# Mutating a minibinder against an FMN-binding protein

The target is an FMN-binding protein from a Gammaproteobacteria bacterium: MKRLFSNCVLWLALVSSACADTYQSPEDFLRETFAGTVPKPAVLWLTGAVREQTKAILGHEPSQLRVRYWQQGQRSAWILDEIGKEKPITTGIVIDANRIERIRVLAFRESRGWEVRHSFFTDQFKQRGLTEDQKLDGPIDGISGATLSVRALTNLARLALYFHRQIPATTHVTP

The starting binder has 80 residues: DIKEALKVADEVLDRNPDNNPDVDQVLKEILEEADKIFGDDDEYIDIEKIGDDTYSISFYDKYENLIEEGSFKVTKLLEQ

Predicted starting complex, target first:
């Protein structure tokens, strides 16, 4: 009786913490990106050509009909999910003037492949753009033992760059 | 609330013909109608495929926290 109470509490806590890690909330990512004042979100519908290109970039049908984004000046922020091996990786991506400013893993839900969250990997995406055939304009060195997670982040980086091209420009006024 | 959102989904499904091959367009109608009814700067609604004929409909706050969710089926649109 007495040992069951202590063992149950410790066991449940350990099991709960082993399944998924959240490294940064969406709120904190957005507040950091926009210096505390987060713009109102807008919506990009995944229809027509945008839907077909999304499917081509990901290699599968998107599950959502639309995605939210946050835009300020030449910057847009995206919070996107992609399955690594079996579970989604939640990734925050900031695009500035059609180039990646920052890519960051916000949540990871598998026991392998978590190495993609580290700056030695994510820093490789900084300042990358998208070519006319929707590929990154420079190489990304992979991580041994994390191939599926590397593919997932690489595809999300391509997708965010593509999406940024699809949203309205917020440049100067044309009267 | 989620009960009213599911009612919107049912109403849109009912006014669309059986065996409708454009499921994505019907789902878009549901979201557009839901936006008219529940549109708010502090909350948003989204639909996501969770099975062959089954979709979730969910409310999120402006910080991406899940507030409430339900599910519905589109079986009538898929029958031949």
């Amino acid at each position: 009786m007495k040992r069951l109470f202590s063992n149950c509490v410790l066991w449940l806590a350990l099991v709960s913490s082993a399944c998924a890690d959240t490294y940064q909330s969406p709120e904190d990512f957005l507040r950091e990106t926009f210096a505390g004042t987060v713009p109102k979100p807008a919506v990009l519908w995944l229809t027509g050509a945008v839907r077909e290109q999304t499917k081509a970039i990901l290699g599968h049908e998107p599950s959502q009909l639309r995605v939210r984004y946050w835009q300020q000046g030449q910057r847009s922020a995206w919070i996107l999910d992609e399955i690594g091996k079996e579970k989604p990786i939640t990734t925050g991506i900031v695009i500035d003037a059609n180039r990646i400013e920052r890519i960051r893993v916000l949540a990871f839900r598998e026991s392998r492949g978590w190495e993609v969250r580290h700056s030695f990997f994510t820093d490789q995406f900084k300042q990358r753009g998208l070519t006319e055939d929707q590929k990154l304009d420079g190489p990304i060195d992979g991580i041994s033992g994390a191939t599926l997670s590397v593919r997932a982040l690489t595809n999300l980086a391509r997708l965010a760059l593509y999406f940024h091209r699809q949203i309205p420009a917020t440049t100067h006024v044309t009267p | 609330d989620i009960k009213e959102a599911l009612k919107v989904a049912d109403e849109v499904l009912d006014r669309n013909p059986d065996n409708n091959p454009d499921v994505d367009q019907v789902l878009k109608e549901i979201l557009e109608e839901a936006d008219k009814i529940f549109g708010d700067d502090d909350e948003y609604i989204d639909i996501e495929k969770i099975g062959d004929d089954t979709y979730s409909i969910s409310f999120y706050d402006k910080y991406e926290n899940l507030i409430e969710e339900g599910s519905f089926k589109v079986t009538k649109l898929l029958e031949q």

The site centers on target strands carrying Trp45, Arg66, Arg68 and Trp70, flanked by a loop containing Ser63 to Leu65 and a helix containing Pro26 and Glu27. The binder meets it with its second helix, its first strand and the loop around position 63.

All structures and binding outcomes here are predicted, not measured. Each mutant is compared with the reference, the best design up to that point. Target residues are labeled as such; all others belong to the binder.

## Isoleucine in place of Tyr63

Once this mutation is made, the predicted interaction with the target is undermined. Tyr63 lies in a loop against target Glu27. Isoleucine keeps that contact and adds target Val38, but the binder shifts and Glu32 leaves target Trp45. A branched side chain may fit here less well than a flat ring. Tyrosine stays.

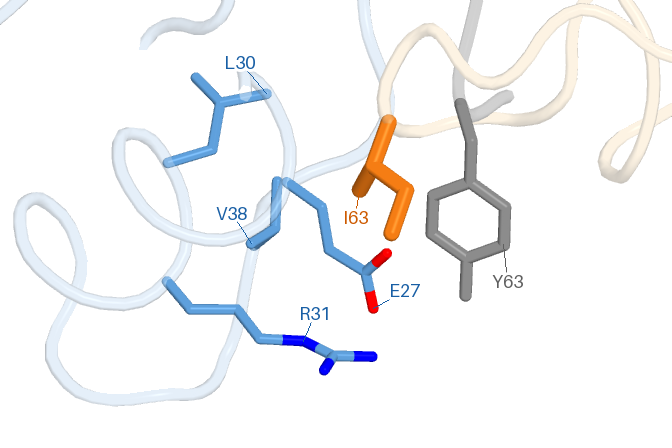
Isoleucine (orange) in place of Tyr63 (gray), with target Glu27, Leu30, Arg31 and Val38 (blue). Dashes in these pictures mark polar contacts in a single prediction; some don't hold up in repeat predictions, and the text doesn't count them.

## Tryptophan in place of Tyr44

This mutant likely ranks alongside the reference as a binder. Tyr44, on the first strand, rests against target Arg68, and tryptophan also reaches target Val43 and Arg66. Either ring can lie along an arginine, and the added contacts bring no evident gain. The reference is unchanged.

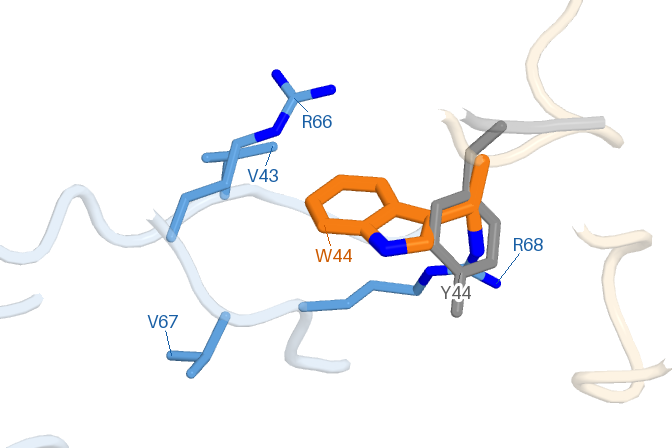
Tryptophan in place of Tyr44, with target Val43, Arg66, Val67 and Arg68.

## Glutamate in place of Ile45, glutamine in place of Asp61

Predicted engagement of the target wanes sharply, and the binder cannot be placed reliably. Ile45 had hydrogen-bonded through its backbone to target Arg66, while loop residue Asp61 had no lasting contact. Glutamate favors strands less than isoleucine and might unsettle that backbone, though the mutations cannot be judged separately. Neither is kept.

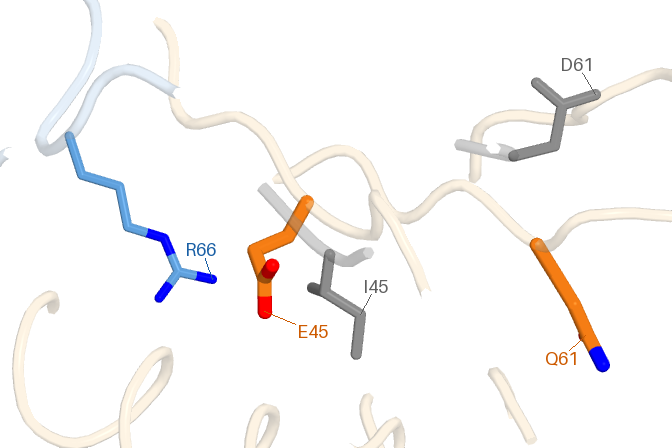
The mutant with Glu45 and Gln61, laid onto the reference pose, with target Arg66.

## Isoleucine in place of Leu27, glycine in place of Asp35, aspartate in place of Glu48 and Glu64

With these mutations, predicted binding weakens greatly, leaving no trustworthy arrangement. All four positions had touched the target. Leu27 met target Leu65, Glu48 hydrogen-bonded to target Ser63, and Asp35 and Glu64 formed salt bridges with target Arg66 and Arg68, respectively. Glycine removes a charge and can loosen a helix, while aspartate shortens reach, so several losses may combine. The set is dropped.

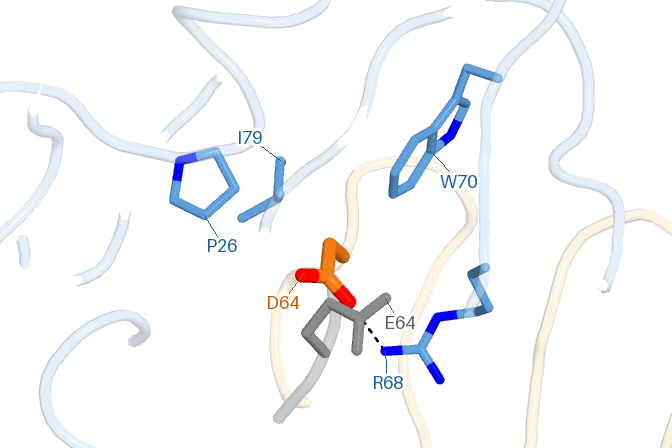
Aspartate in place of Glu64, with target Pro26, Arg68, Trp70 and Ile79.

## Serine in place of Glu64

This mutation is predicted to be favorable for binding. Glu64, in the loop, had touched target Pro26 and paired with target Arg68. Serine gives up both and sits against target Trp70. The binder shifts, bringing Tyr44 and Lys62 to target Pro41, and Tyr60 to target Arg68. The smaller side chain plausibly lets the loop settle more snugly, outweighing the lost salt bridge. This mutant becomes the reference.

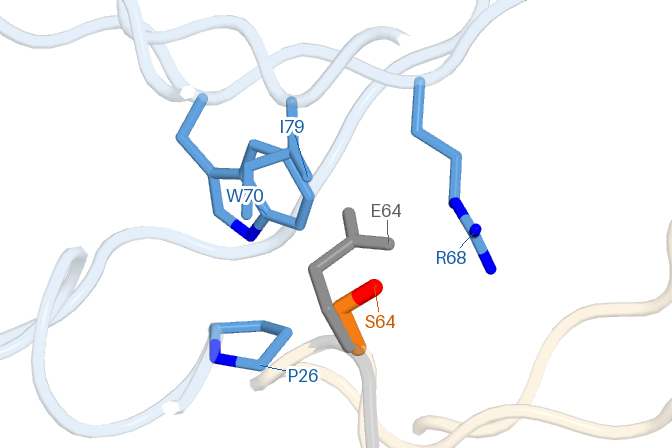
Serine in place of Glu64, with the old binder laid onto the new pose and target Pro26, Arg68, Trp70 and Ile79.

## Serine in place of Asp42, phenylalanine in place of Tyr44 and Lys49, arginine in place of Glu48

By the model's reckoning, this mutant is a weaker binder than the reference. The binder shifts, and position 42 loses a faint contact with target Lys40. On the first strand, Phe44 exchanges target Pro41 for target Val43 and Arg66, and Phe49 retains the backbone bond to target Ser63. Arg48 gains a salt bridge with target Asp81 but loses the hydrogen bond to target Ser63. The new contacts apparently fail to repay the losses, and none of the mutations is retained.

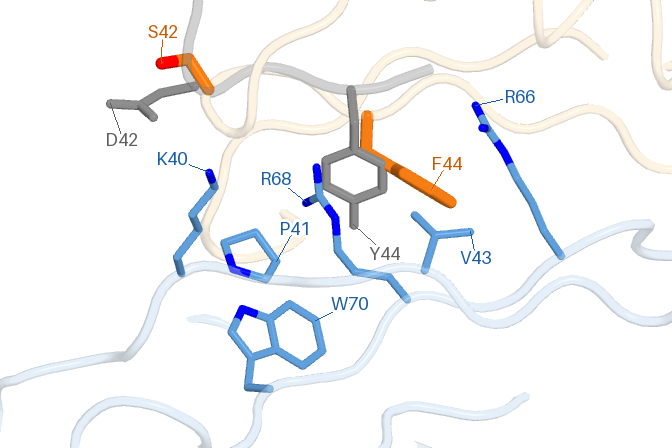
Phenylalanine in place of Tyr44 and serine in place of Asp42, with target Lys40, Pro41, Val43, Arg66, Arg68 and Trp70.

## Glutamate in place of Lys28, asparagine in place of Gly39, isoleucine in place of Asp42, arginine in place of Glu68

Once these mutations are made, the modeled interaction is severely undermined, with no dependable docking. Lys28 had lain against target Trp45, and Asp42 had grazed target Lys40; the other two had no stable contact. Glutamate may suit an aromatic face less well than lysine, and replacing the glycine at the helix end could strain the fold. The cause is unresolved, and the reference stands.

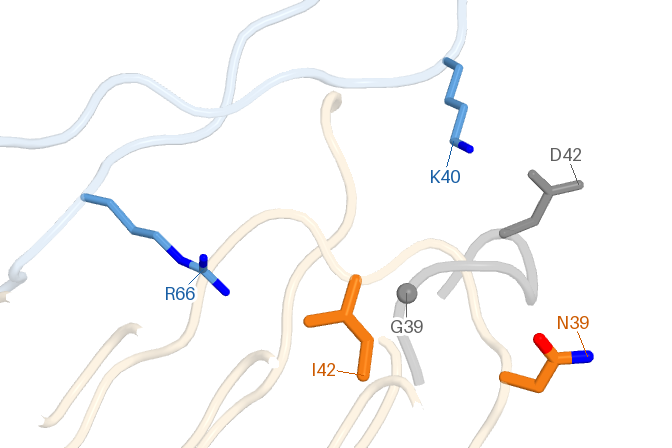
Isoleucine in place of Asp42 and asparagine in place of Gly39, laid onto the reference pose, with target Lys40 and Arg66.

## Threonine in place of Asn19

This mutant likely ranks below the reference as a binder. Neither residue at this loop position holds a target contact. Yet the binder shifts, taking Tyr44 and Lys62 away from target Pro41, and Tyr60 away from target Arg68. The effect appears indirect, perhaps through loop shape. Asparagine stays.

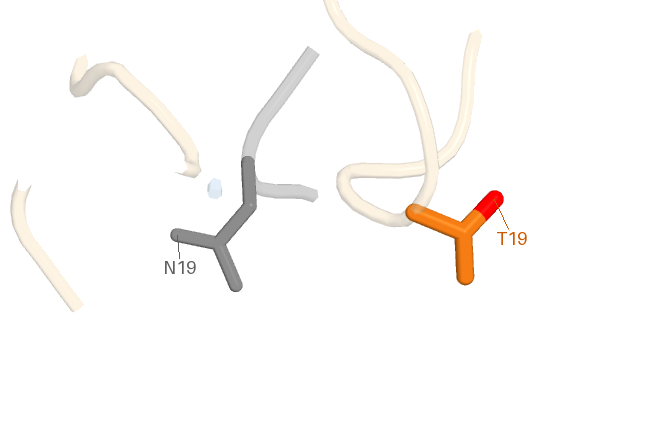
Threonine in place of Asn19, with the old binder laid onto the new pose and no target residue near enough to draw.

## Glutamate in place of Tyr44, phenylalanine in place of Tyr60

Computed engagement of the target wanes steeply. Both strand positions still touch target Arg68, but position 44 loses target Pro41, and Asn24's eventual partner is beside the point: it is Asp24 that leaves target Leu65 as the binder shifts. Glutamate forms no salt bridge despite the neighboring arginine. Losing the ring at 44 may be the cost, although the missing hydroxyl at 60 could contribute. Both tyrosines remain.

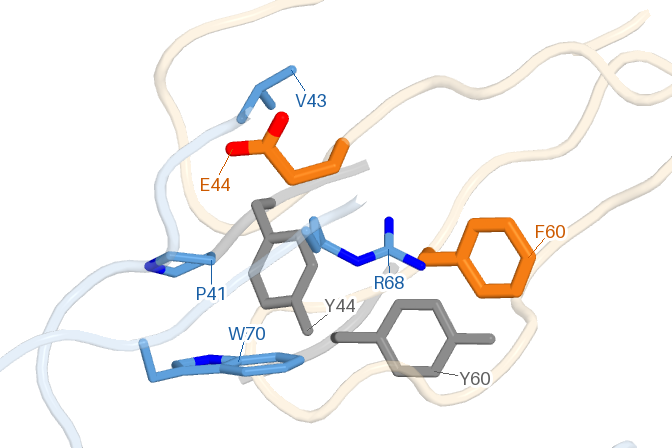
Glutamate in place of Tyr44 and phenylalanine in place of Tyr60, with target Pro41, Val43, Arg68 and Trp70.

## Alanine in place of Leu27, lysine in place of Leu66

With this pair, expected binding weakens greatly. Leu27 reaches from the helix to target Leu65, which alanine only brushes. Asp24 also loses its salt bridge with target Arg51, Lys62 leaves target Pro41, and Asn65 loses its hydrogen bond to target Glu27. Thinner hydrophobic packing is a plausible cause, but Lys66, though off the interface, might disturb its loop. Both leucines stay.

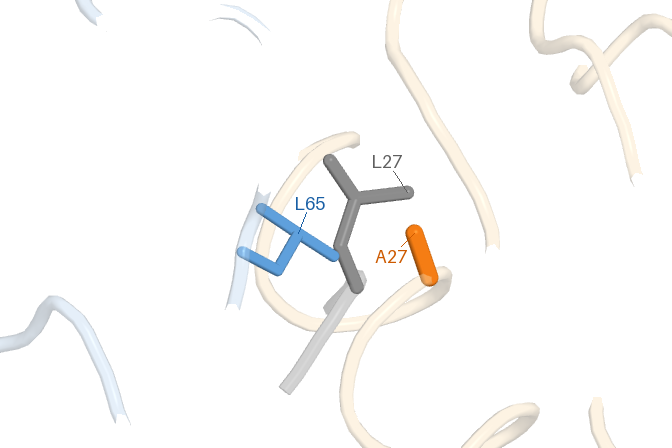
Alanine in place of Leu27, with target Leu65.

## Tyrosine in place of Glu32, valine in place of Ser64

These mutations are predicted to be strongly unfavorable for binding. On the helix, Tyr32 loses the contact glutamate made with target Trp45. Val64 still meets target Trp70, but the binder shifts, separating Tyr44 from target Pro41, Tyr60 from target Arg68 and Tyr63 from target Arg31. Valine may crowd the loop, though its effect is not isolated. The pair is discarded.

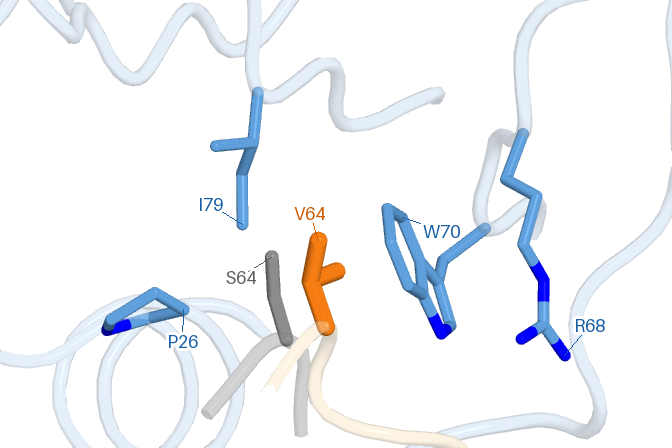
Valine in place of Ser64, with target Pro26, Arg68, Trp70 and Ile79.

## Arginine in place of Ile47, tyrosine in place of Phe72

By the model's reckoning, this mutant is a far weaker binder, with no reliable placement. Ile47, on the first strand, had only skimmed target Ser63, Gln64 and Leu65, and Phe72, on the third, had no persistent contact. Both may support the binder's core, where a charge or hydroxyl would be costly. Neither mutation is kept.

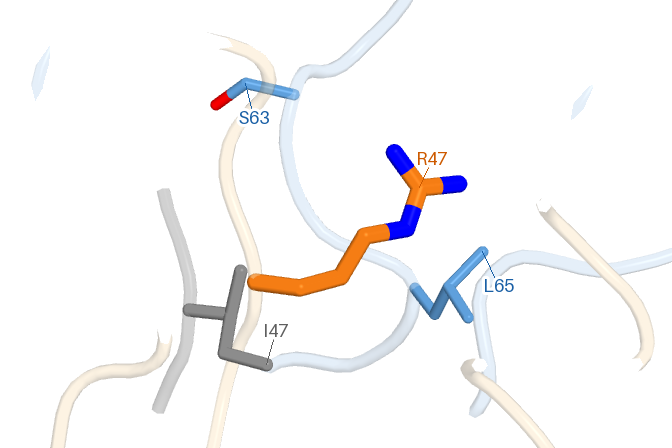
Arginine in place of Ile47, with target Ser63 and Leu65.

## Asparagine in place of Asp24, valine in place of Ile45, glutamate in place of Lys62, leucine in place of Ile67

Once these mutations are made, the predicted interaction is strengthened. Asn24 stays against target Leu65 but gives up the salt bridge with target Arg51. Val45, also a good strand former, preserves the backbone bond to target Arg66. Glu62 leaves target Pro41 while keeping its backbone bond to target Trp70, and Leu67 just reaches target Leu14. These contacts do not explain the gain, and no single mutation can claim it. All four enter the reference.

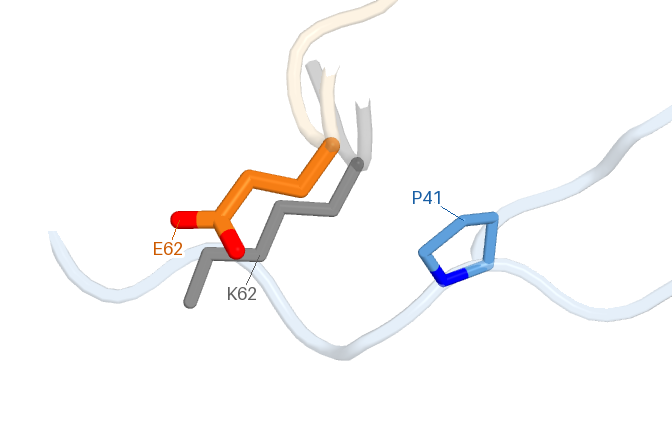
Glutamate in place of Lys62, with target Pro41.

## Tryptophan in place of Phe72, serine in place of Lys73

This mutant likely ranks far below the reference as a binder. These third-strand positions lose glancing contacts with target Val9 and Asn7, respectively, which seems too little to explain the drop. A bulkier ring might disrupt the binder's own packing. The reference stands.

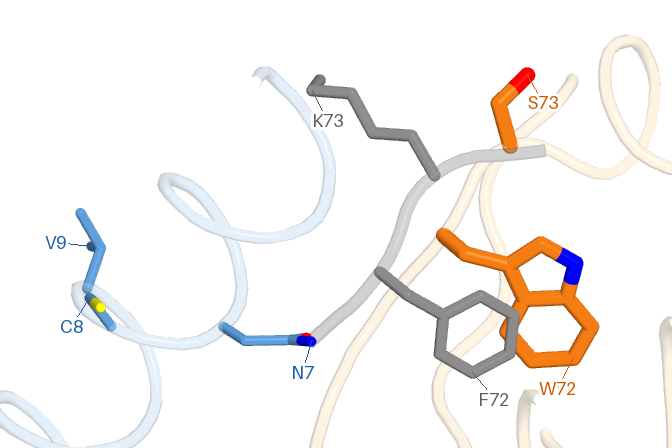
Tryptophan in place of Phe72 and serine in place of Lys73, with target Asn7, Cys8 and Val9.

## Methionine in place of Lys28, glutamine in place of Asn65

Predicted engagement of the target intensifies. Met28 keeps the helix against target Trp45 and adds target Thr47, a surface that plausibly suits a flexible nonpolar chain. Asn65 had hydrogen-bonded to target Glu27; the longer glutamine bonds to that residue's backbone and rests on target Pro26. Tyr63 gains target Leu30 and Lys49 fits closer to target Ser63, while Glu32 leaves target Trp45. Either mutation could drive the gain, and both are kept.

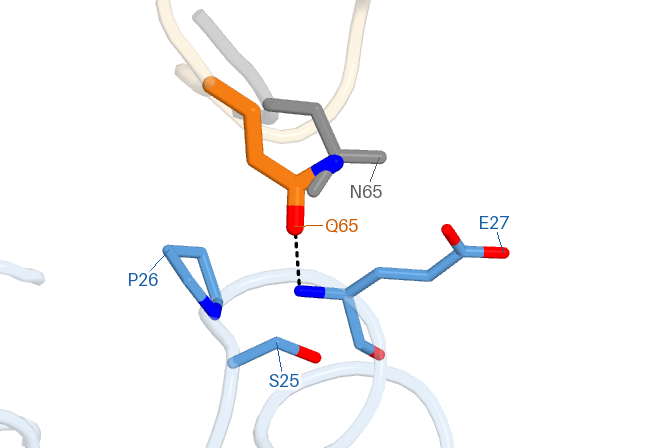
Glutamine in place of Asn65, with target Ser25, Pro26 and Glu27.

## What this target wants from a binder

The best design carries Asn24, Met28, Val45, Glu62, Ser64, Gln65 and Leu67. It is predicted to bind far better than the start, with a confidently modeled interface: DIKEALKVADEVLDRNPDNNPDVNQVLMEILEEADKIFGDDDEYVDIEKIGDDTYSISFYDEYSQLLEEGSFKVTKLLEQ

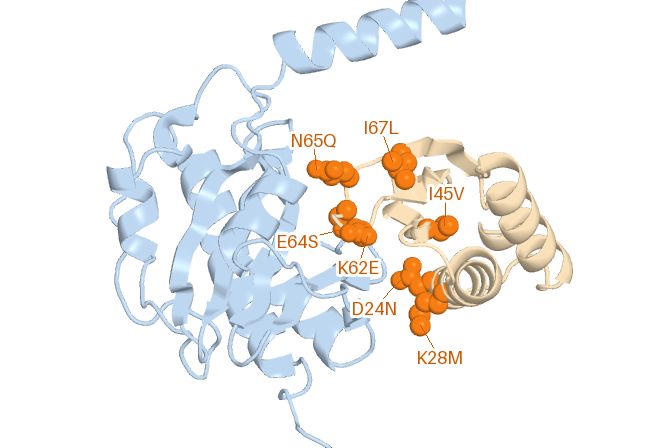
The final complex, with the target pale blue, the binder pale orange and the side chains changed from the start as orange spheres.

The predictions favor nonpolar side chains at helix positions 27, 28 and 31, covering target Leu65, Trp45 and Thr47, and acids at 35 and 46, pairing with target Arg66. On the first strand, they favor an aromatic ring at 44 against target Arg68, valine or isoleucine at 45, and hydrogen bonds to target Ser63 from Glu48 and the backbone of 49. In the loop, they favor Tyr63 against the target helix, a small serine at 64 beside target Trp70, and Gln65 reaching target Pro26 and Glu27.

They disfavor isoleucine at 63 and threonine at 19. On the less certain evidence of combined mutations, they also argue against charges at 44, 45 or 47, alanine at 27, valine at 64 and replacing Phe72.